# Antibody Fv variants against a bacterial response regulatory domain-containing protein

The target was a bacterial response regulatory domain-containing protein: MPLFNVMVIDDEIDFMETIVNRLQKRNLKAVGVGSGEEALKLIDQESFDVILLDIKMPGGMDGIETLREIKRRQPLAEVILLTGHASVETSIEGMKLGAFDYLLKPMKFEEVLIKMAAAFEKKALHEGKICGAKIQELRRPGDR

The starting Fv, numbered sequentially along each chain, was: VH: QVQLQESGPGLVKPSETLSLTCTVSGFSVSRHDWHWVRQAPGKGLEWLGVIYDDGETYYNTPFTSRLTISVDTSKNQFSLKLSSVTAADTAVYYCARQVNQAFEHWGQGTLVTVSS VL: EIVLTQSPDFQSVTPKEKVTITCRASQSVYIQLHWYQQKPDQSPKLLIKHIVLLQSGIPSRFSGSGSGTDFTLTINSLEAEDAATYYCQQNYELPLTFGQGTKLEIK

Predicted complex (target, then binder):
């Protein structure tokens, strides 16, 4: 079975690291970055299957610009937007640019896993792969 | 501003237990992976082990029978105990915070000498 | 256990020159390769994570490259304050391992 590569893009380092650590405990190859610029450097190094992307990142590249570049460079990567209530219009724009789905903050980790499993399933079917065992691992209830 | 500070005895007798504490300020010790790394004089860096945010630990192979890493959330500290020490355990000991798989924050290091 | 072998062990270098330090992994470490600088009597300091991500506050003369098993740290136009020992480190799998270190001295 191929390993699923995950990137988490969020300038809130503590939140991002918590998600990355929990994904790694489920045997996913997860990496986190704090900006769109860092994300694109890693996109140039490795392909990613699912990307969690915070829409609202202050400073340089915003989340929509980051999404656009990700989809241009890796069109088969599925992007799940992480959004606050004030970012609904930006989330709609992201969906038009090809994001797979979104999650409202604050969110439970189980909600993240559900959206990721759906994104993996779409990606696996698009690439002509069946990754059922790995998708079932993401859907496994009750984790520490 | 995450700050890490190692503390403990600088001299330990052979066969006894080396015990160090890392005091964490600026961040909760219950929220990341915390590591111990050591460096013998004139030598390179040697990873000792980790305690994860859920309390699980993993120790480097040579130390699995001698090393204990634990957390005290009430004092915002994590600790190292290395039993049955010999002169080969003389080193500078560092605590480190892993952020996104890399050691972004390090303590200043504390030299522990194992000698009679 | 993944062994990281750095080259060279030691290098004496003239200021303003370009310096390359290599790190070879005994198996692929994906993007999980990081570089640290350690000056005498100081703690290690993270320079670059994930092969290419330069850390905040690190001068732009430092860069990283490579993939899979072969990695390079480059110092473009060496400065006197770059005299230090440099370590690569992987965290692709446990146990975490460091390269043996490369010591740079300034002529």

All structures and outcomes here were predicted by computation, and none was checked by experiment.

## The VL loops

The first candidate carried VL Y30F/V52D and ranked far worse than the starting template. VL Y30 had rested against target E46, and VL V52 against target Q45. The mutant could not be placed reliably on the target, and neither mutation could be blamed alone.

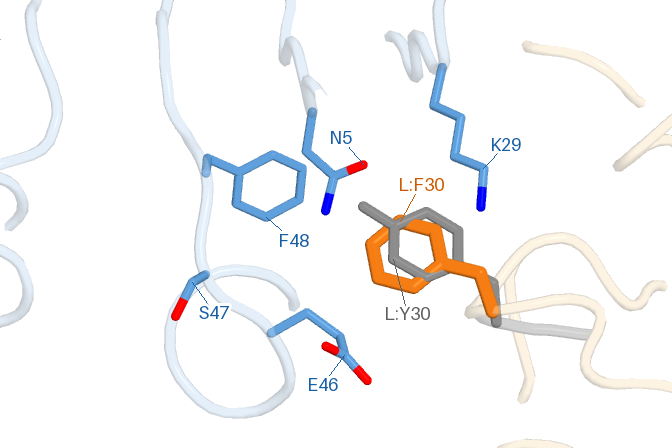
VL Y30F near target K29, E46 and F48, with the old side chain gray, the new one orange and target residues blue. These views use one predicted model apiece and draw its polar contacts as dashes; the discussion ignores those that don't recur across predictions.

With VL L53K, the modelled interface deteriorated sharply. The leucine had lain against target E38, K41 and L42, all helical residues, whereas the lysine variant had no dependable pose. A positive charge probably suited neither the nonpolar L42 nor the like-charged K41.

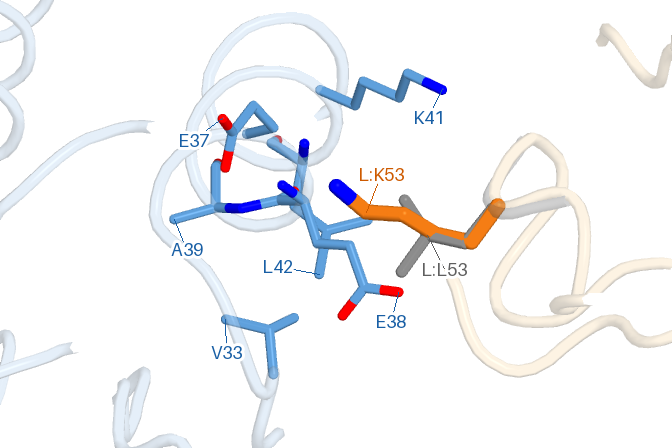
VL L53K, laid onto the template's pose, near target E38, K41 and L42.

VL V52H also ranked far worse. Valine had touched target Q45, but with histidine the binding arrangement became uncertain. The site may have preferred a compact, nonpolar side chain to a polar ring.

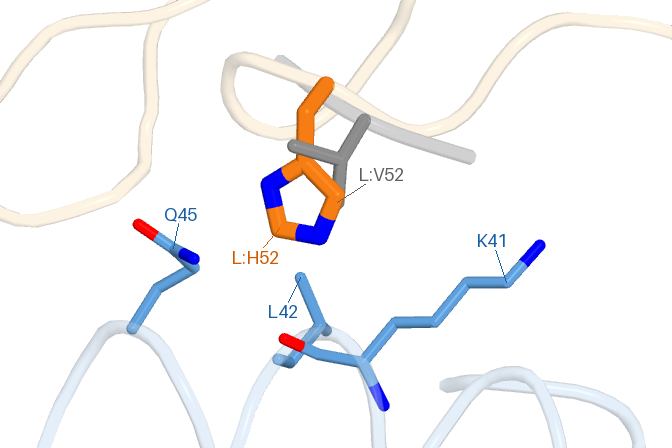
VL V52H beside target K41, L42 and Q45.

The next candidate, VL Q32V, ranked far worse, so the starting design remained the template. The glutamine had made no consistent target contact, yet the mutant lacked a reliable pose. The contacts did not explain this result.

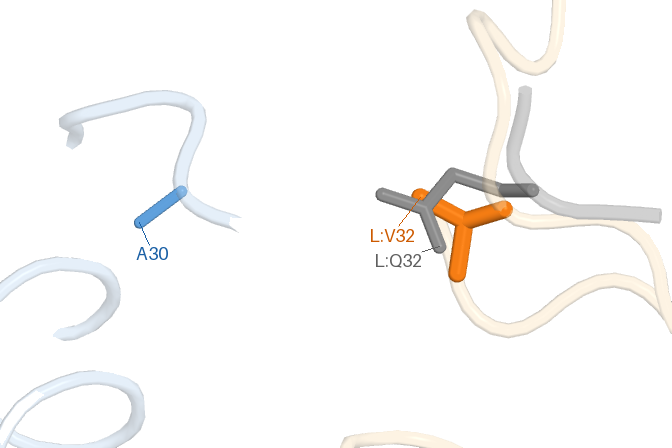
VL Q32V with target A30.

## CDR-H3 and its VL partners

VH Q101N improved the modelled interface greatly and became the template. Glutamine had leaned on target Q24 and hydrogen-bonded to the backbone of target A30, in a strand. Asparagine, one methylene shorter, kept the bond without the Q24 contact. The shorter amide may have met the strand with less strain or less loss of flexibility.

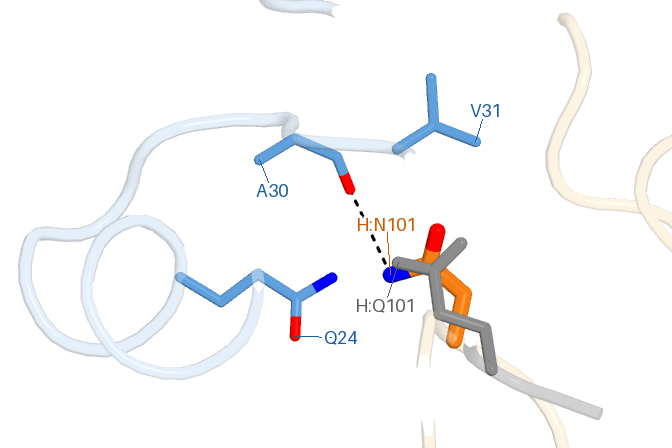
VH Q101N among target Q24, A30 and V31.

Combining VH N101I with VL Y92F gave a candidate that ranked far worse. Isoleucine touched target Q24, but its side chain cannot form hydrogen bonds, and the link to target A30 disappeared. VL F92 kept the tyrosine's packing and backbone hydrogen bond with target K29, and also reached target L3. New salt bridges elsewhere did not compensate.

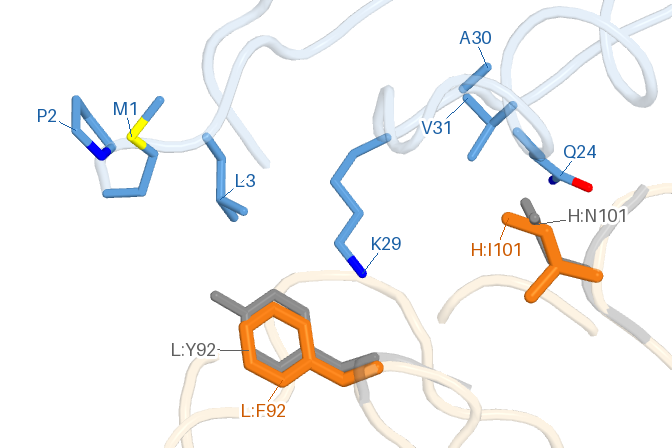
VH N101I and VL Y92F with target L3, Q24, K29 and A30.

VL Y92F alone ranked about level with the template and was not kept. Both rings made the same contacts with target K29, so the hydroxyl appeared dispensable. This comparison pointed to VH N101I as the likely cause of the preceding loss.

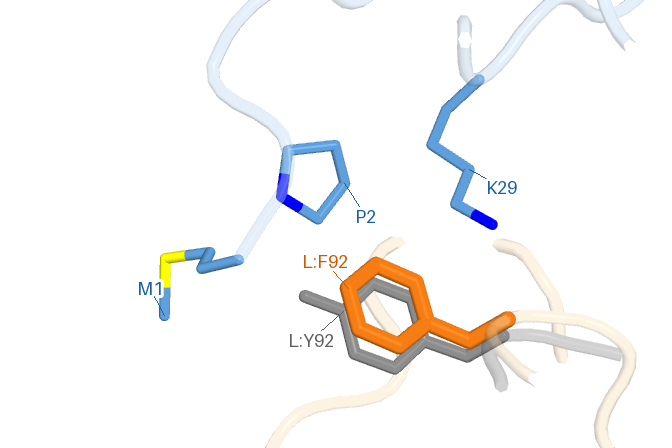
VL Y92F near target M1, P2 and K29.

VH N100V together with VL Y30G ranked better, and both entered the template. Valine traded a hydrogen bond to the backbone of target G32 for packing against target E17, V20 and G32. VL Y30 had contacted target P2 and E46, whereas glycine only grazed E46. Elsewhere, VH R97 formed a salt bridge with target E17, and VH D54 with target K25. The gain could not be assigned to either mutation.

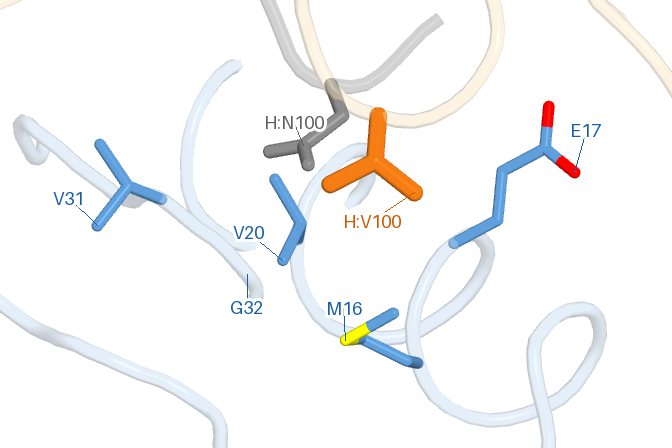
VH N100V near target E17, V20 and G32.

The modelled interface improved again with VH V100N/A102Y/E104D, which was carried forward. The restored VH N100 regained its bond to the target G32 backbone. VH Y102 just brushed target E17, and VH D104 sat near that same acid, where neither predecessor had held a steady contact. In CDR-H1, VH R31 gained a hydrogen bond to target T18, and VH H32 exchanged its bond to target E17 for packing against E17 and N21. These gains may have outweighed the like-charge approach and the loss of both recently formed salt bridges, although no mutation was isolated.

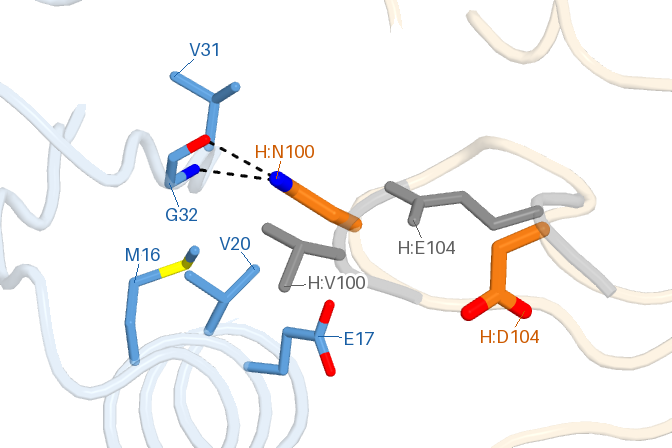
VH V100N/E104D with target E17, V20, V31 and G32.

## CDR-H1, CDR-H2 and the target's helical face

VH R31N/H32Y ranked worse than this template. Arginine's hydrogen bond to target T18 gave way to a faint asparagine contact with target N21. Tyrosine made no lasting contact where histidine had lain against target E17 and N21. Together, the mutations appeared to loosen CDR-H1 from the helix.

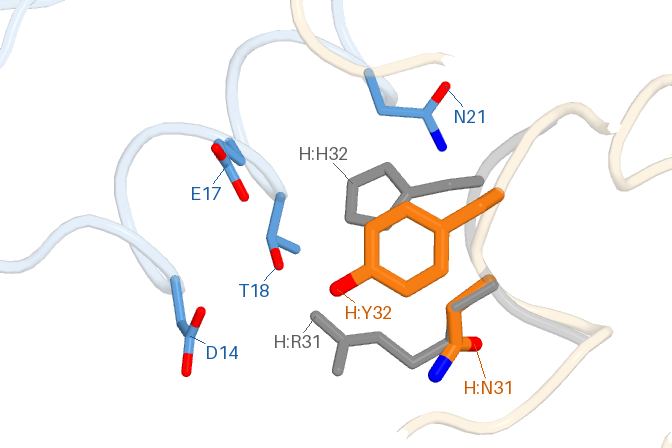
VH R31N/H32Y facing target D14, E17, T18 and N21.

A large deterioration followed VH D53Y/N101Y with VL L53H. VH D53 had hydrogen-bonded to target N21 and formed a salt bridge with K25; tyrosine instead lay against target R22 and K25 and bonded to D143. VH Y101 replaced a hydrogen bond to target Q24 with broader packing and bonds to the backbone of target L28 and A30. VL H53 kept leucine's neighbours and added a bond to the target E38 backbone. However, VH R31 and H32 lost their contacts, suggesting that the larger residues had been accommodated at the expense of CDR-H1.

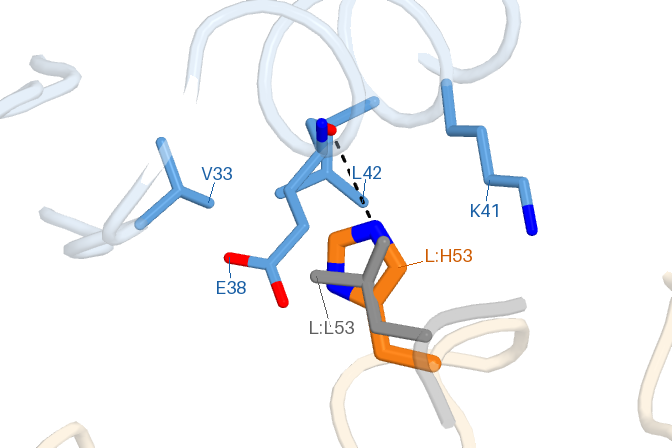
VL L53H among target V33, E38, K41 and L42.

The single mutation VH D33I ranked far worse. Aspartate had formed a salt bridge with target K25, while isoleucine merely touched target N21, and VH R31 and H32 again lost their contacts. VH D54 picked up a bridge to target K25, but an acid there apparently could not replace one at VH 33.

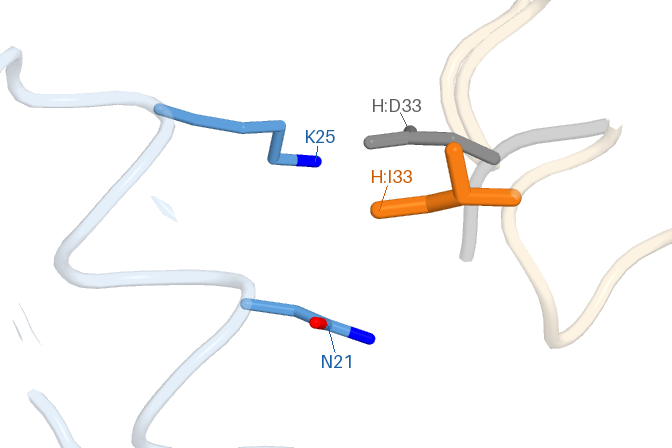
VH D33I beside target N21 and K25.

With VH D53W/N101Q and VL H50W, the modelled interface deteriorated greatly. VH W53 lay against target R22 and K25 without aspartate's hydrogen bond or salt bridge, and VH D33 also lost its bridge. VH Q101 touched target Q24 without asparagine's hydrogen bond. VL W50 kept the contact with target V31 and added L42. Extra packing seemed a poor exchange for polar pairing, though the individual effects remained unresolved.

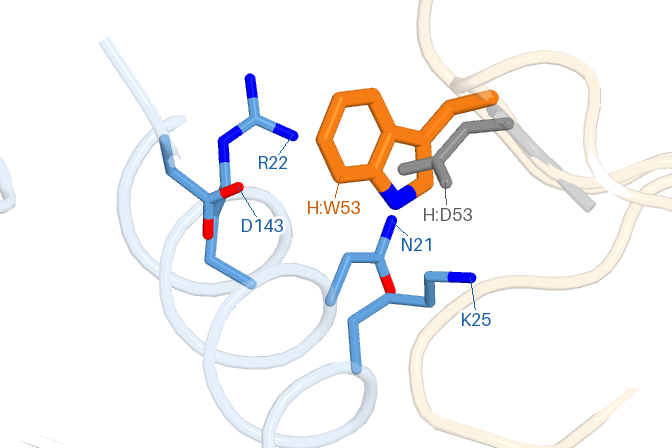
VH D53W near target N21, R22, K25 and D143.

## The surfaces around target V31 and E17

VL I31M ranked far worse. Isoleucine had spanned target V31, L42, Q45 and E46, linking a strand to a helix and loop. Methionine retained only the polar pair, Q45 and E46. The branched shape probably fitted the hydrophobic patch better than a flexible, unbranched chain.

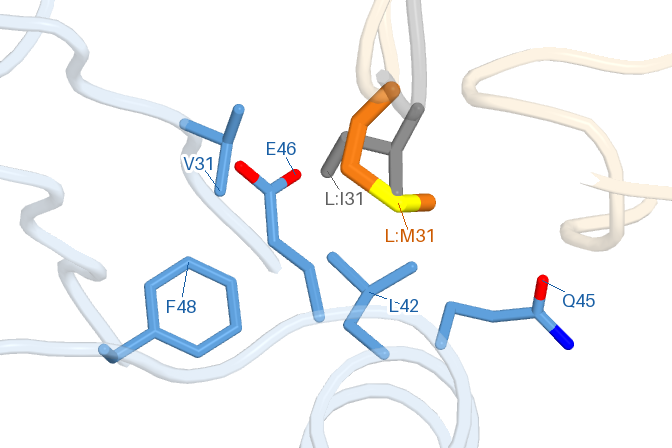
VL I31M among target V31, L42, Q45 and E46.

VL Q32E left the ranking essentially unchanged, and the template stayed. Glutamate made slight contact with target V31, where glutamine had none that persisted, and VH N101 regained its bond to the target A30 backbone. Set beside VL Q32V, this suggested that length or polarity mattered more here than charge.

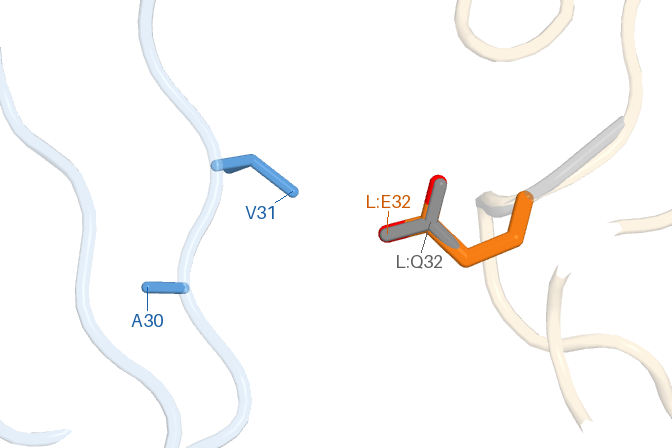
VL Q32E near target A30 and V31.

Pairing VH V99R with VL H50D produced a far worse candidate. Arginine kept valine's packing against target E17 and added a salt bridge. VL H50 had rested on target V31, but aspartate scarcely reached V31 or L42, and VH N100 lost its packing against target G32. An acid beside the hydrophobic patch may have been costly, although the bulky arginine could also have contributed.

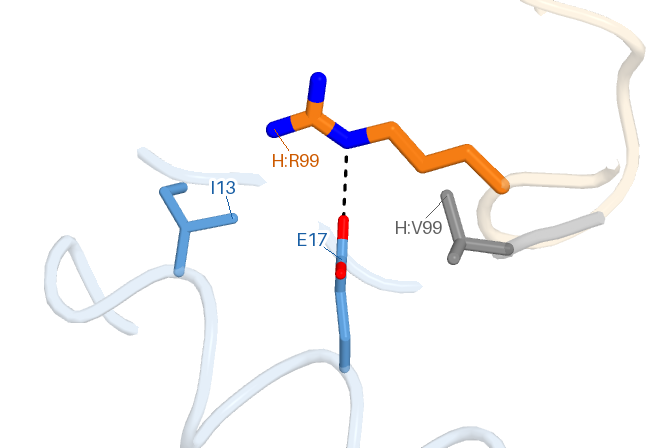
VH V99R with target I13 and E17.

VH H32Y with VL I31Y made the modelled interface deteriorate severely. The histidine had contacted target E17 and N21, and the isoleucine the patch around target V31 and L42. No trustworthy pose emerged for the mutant, so crowding by either tyrosine was only a possible explanation.

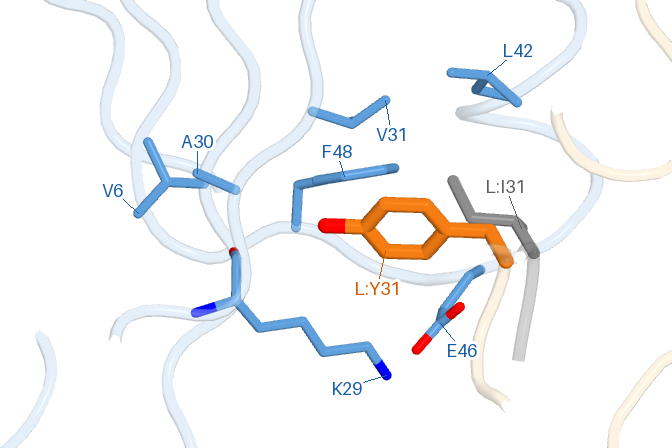
VL I31Y near target V31, L42, E46 and F48.

## The whole interface

The best design carried VH Q101N/A102Y/E104D and VL Y30G. It ranked far better than the start, and its interface was predicted with confidence.

Its sequence was: VH: QVQLQESGPGLVKPSETLSLTCTVSGFSVSRHDWHWVRQAPGKGLEWLGVIYDDGETYYNTPFTSRLTISVDTSKNQFSLKLSSVTAADTAVYYCARQVNNYFDHWGQGTLVTVSS VL: EIVLTQSPDFQSVTPKEKVTITCRASQSVGIQLHWYQQKPDQSPKLLIKHIVLLQSGIPSRFSGSGSGTDFTLTINSLEAEDAATYYCQQNYELPLTFGQGTKLEIK

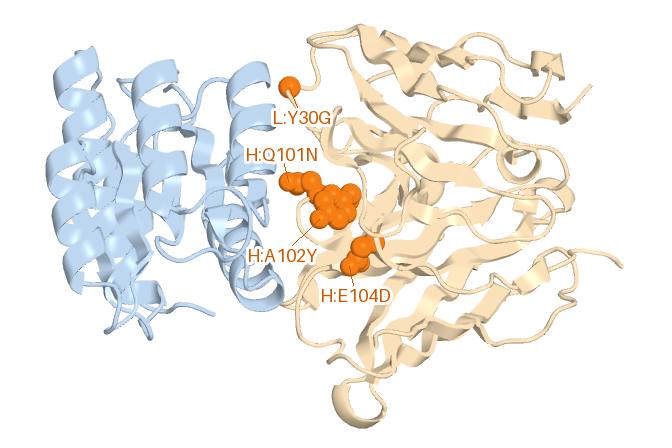
The final complex, with the target pale blue, the binder pale orange and side chains that differ from the start as orange spheres.

Along the target strand, the predictions favored short amides in CDR-H3. VH N101 bonded to the target A30 backbone or, in the best design, to nearby Q24, and gave the clearest single gain. VH N100 bonded to the target G32 backbone, although valine there also appeared in an improved candidate.

On the helical face, they favored acids at VH 33 and 53 against target K25, with the firmest evidence for D33. VH R31, H32 and V99 supported these by covering target E17, T18 and N21.

Around target V31, L42 and Q45, they favored branched nonpolar residues at VL 31, 52 and 53, alongside VL H50. VL 32 accepted glutamine or glutamate but not valine, VL 92 accepted tyrosine or phenylalanine, and VL 30 needed no ring.

The predictions argued against charges at VL 50, 52 and 53, and against replacing fitted polar residues with nonpolar or bulky aromatic ones, though much of that evidence came from combined mutations. Added local contacts often accompanied a worse ranking when CDR-H1 contacts were lost.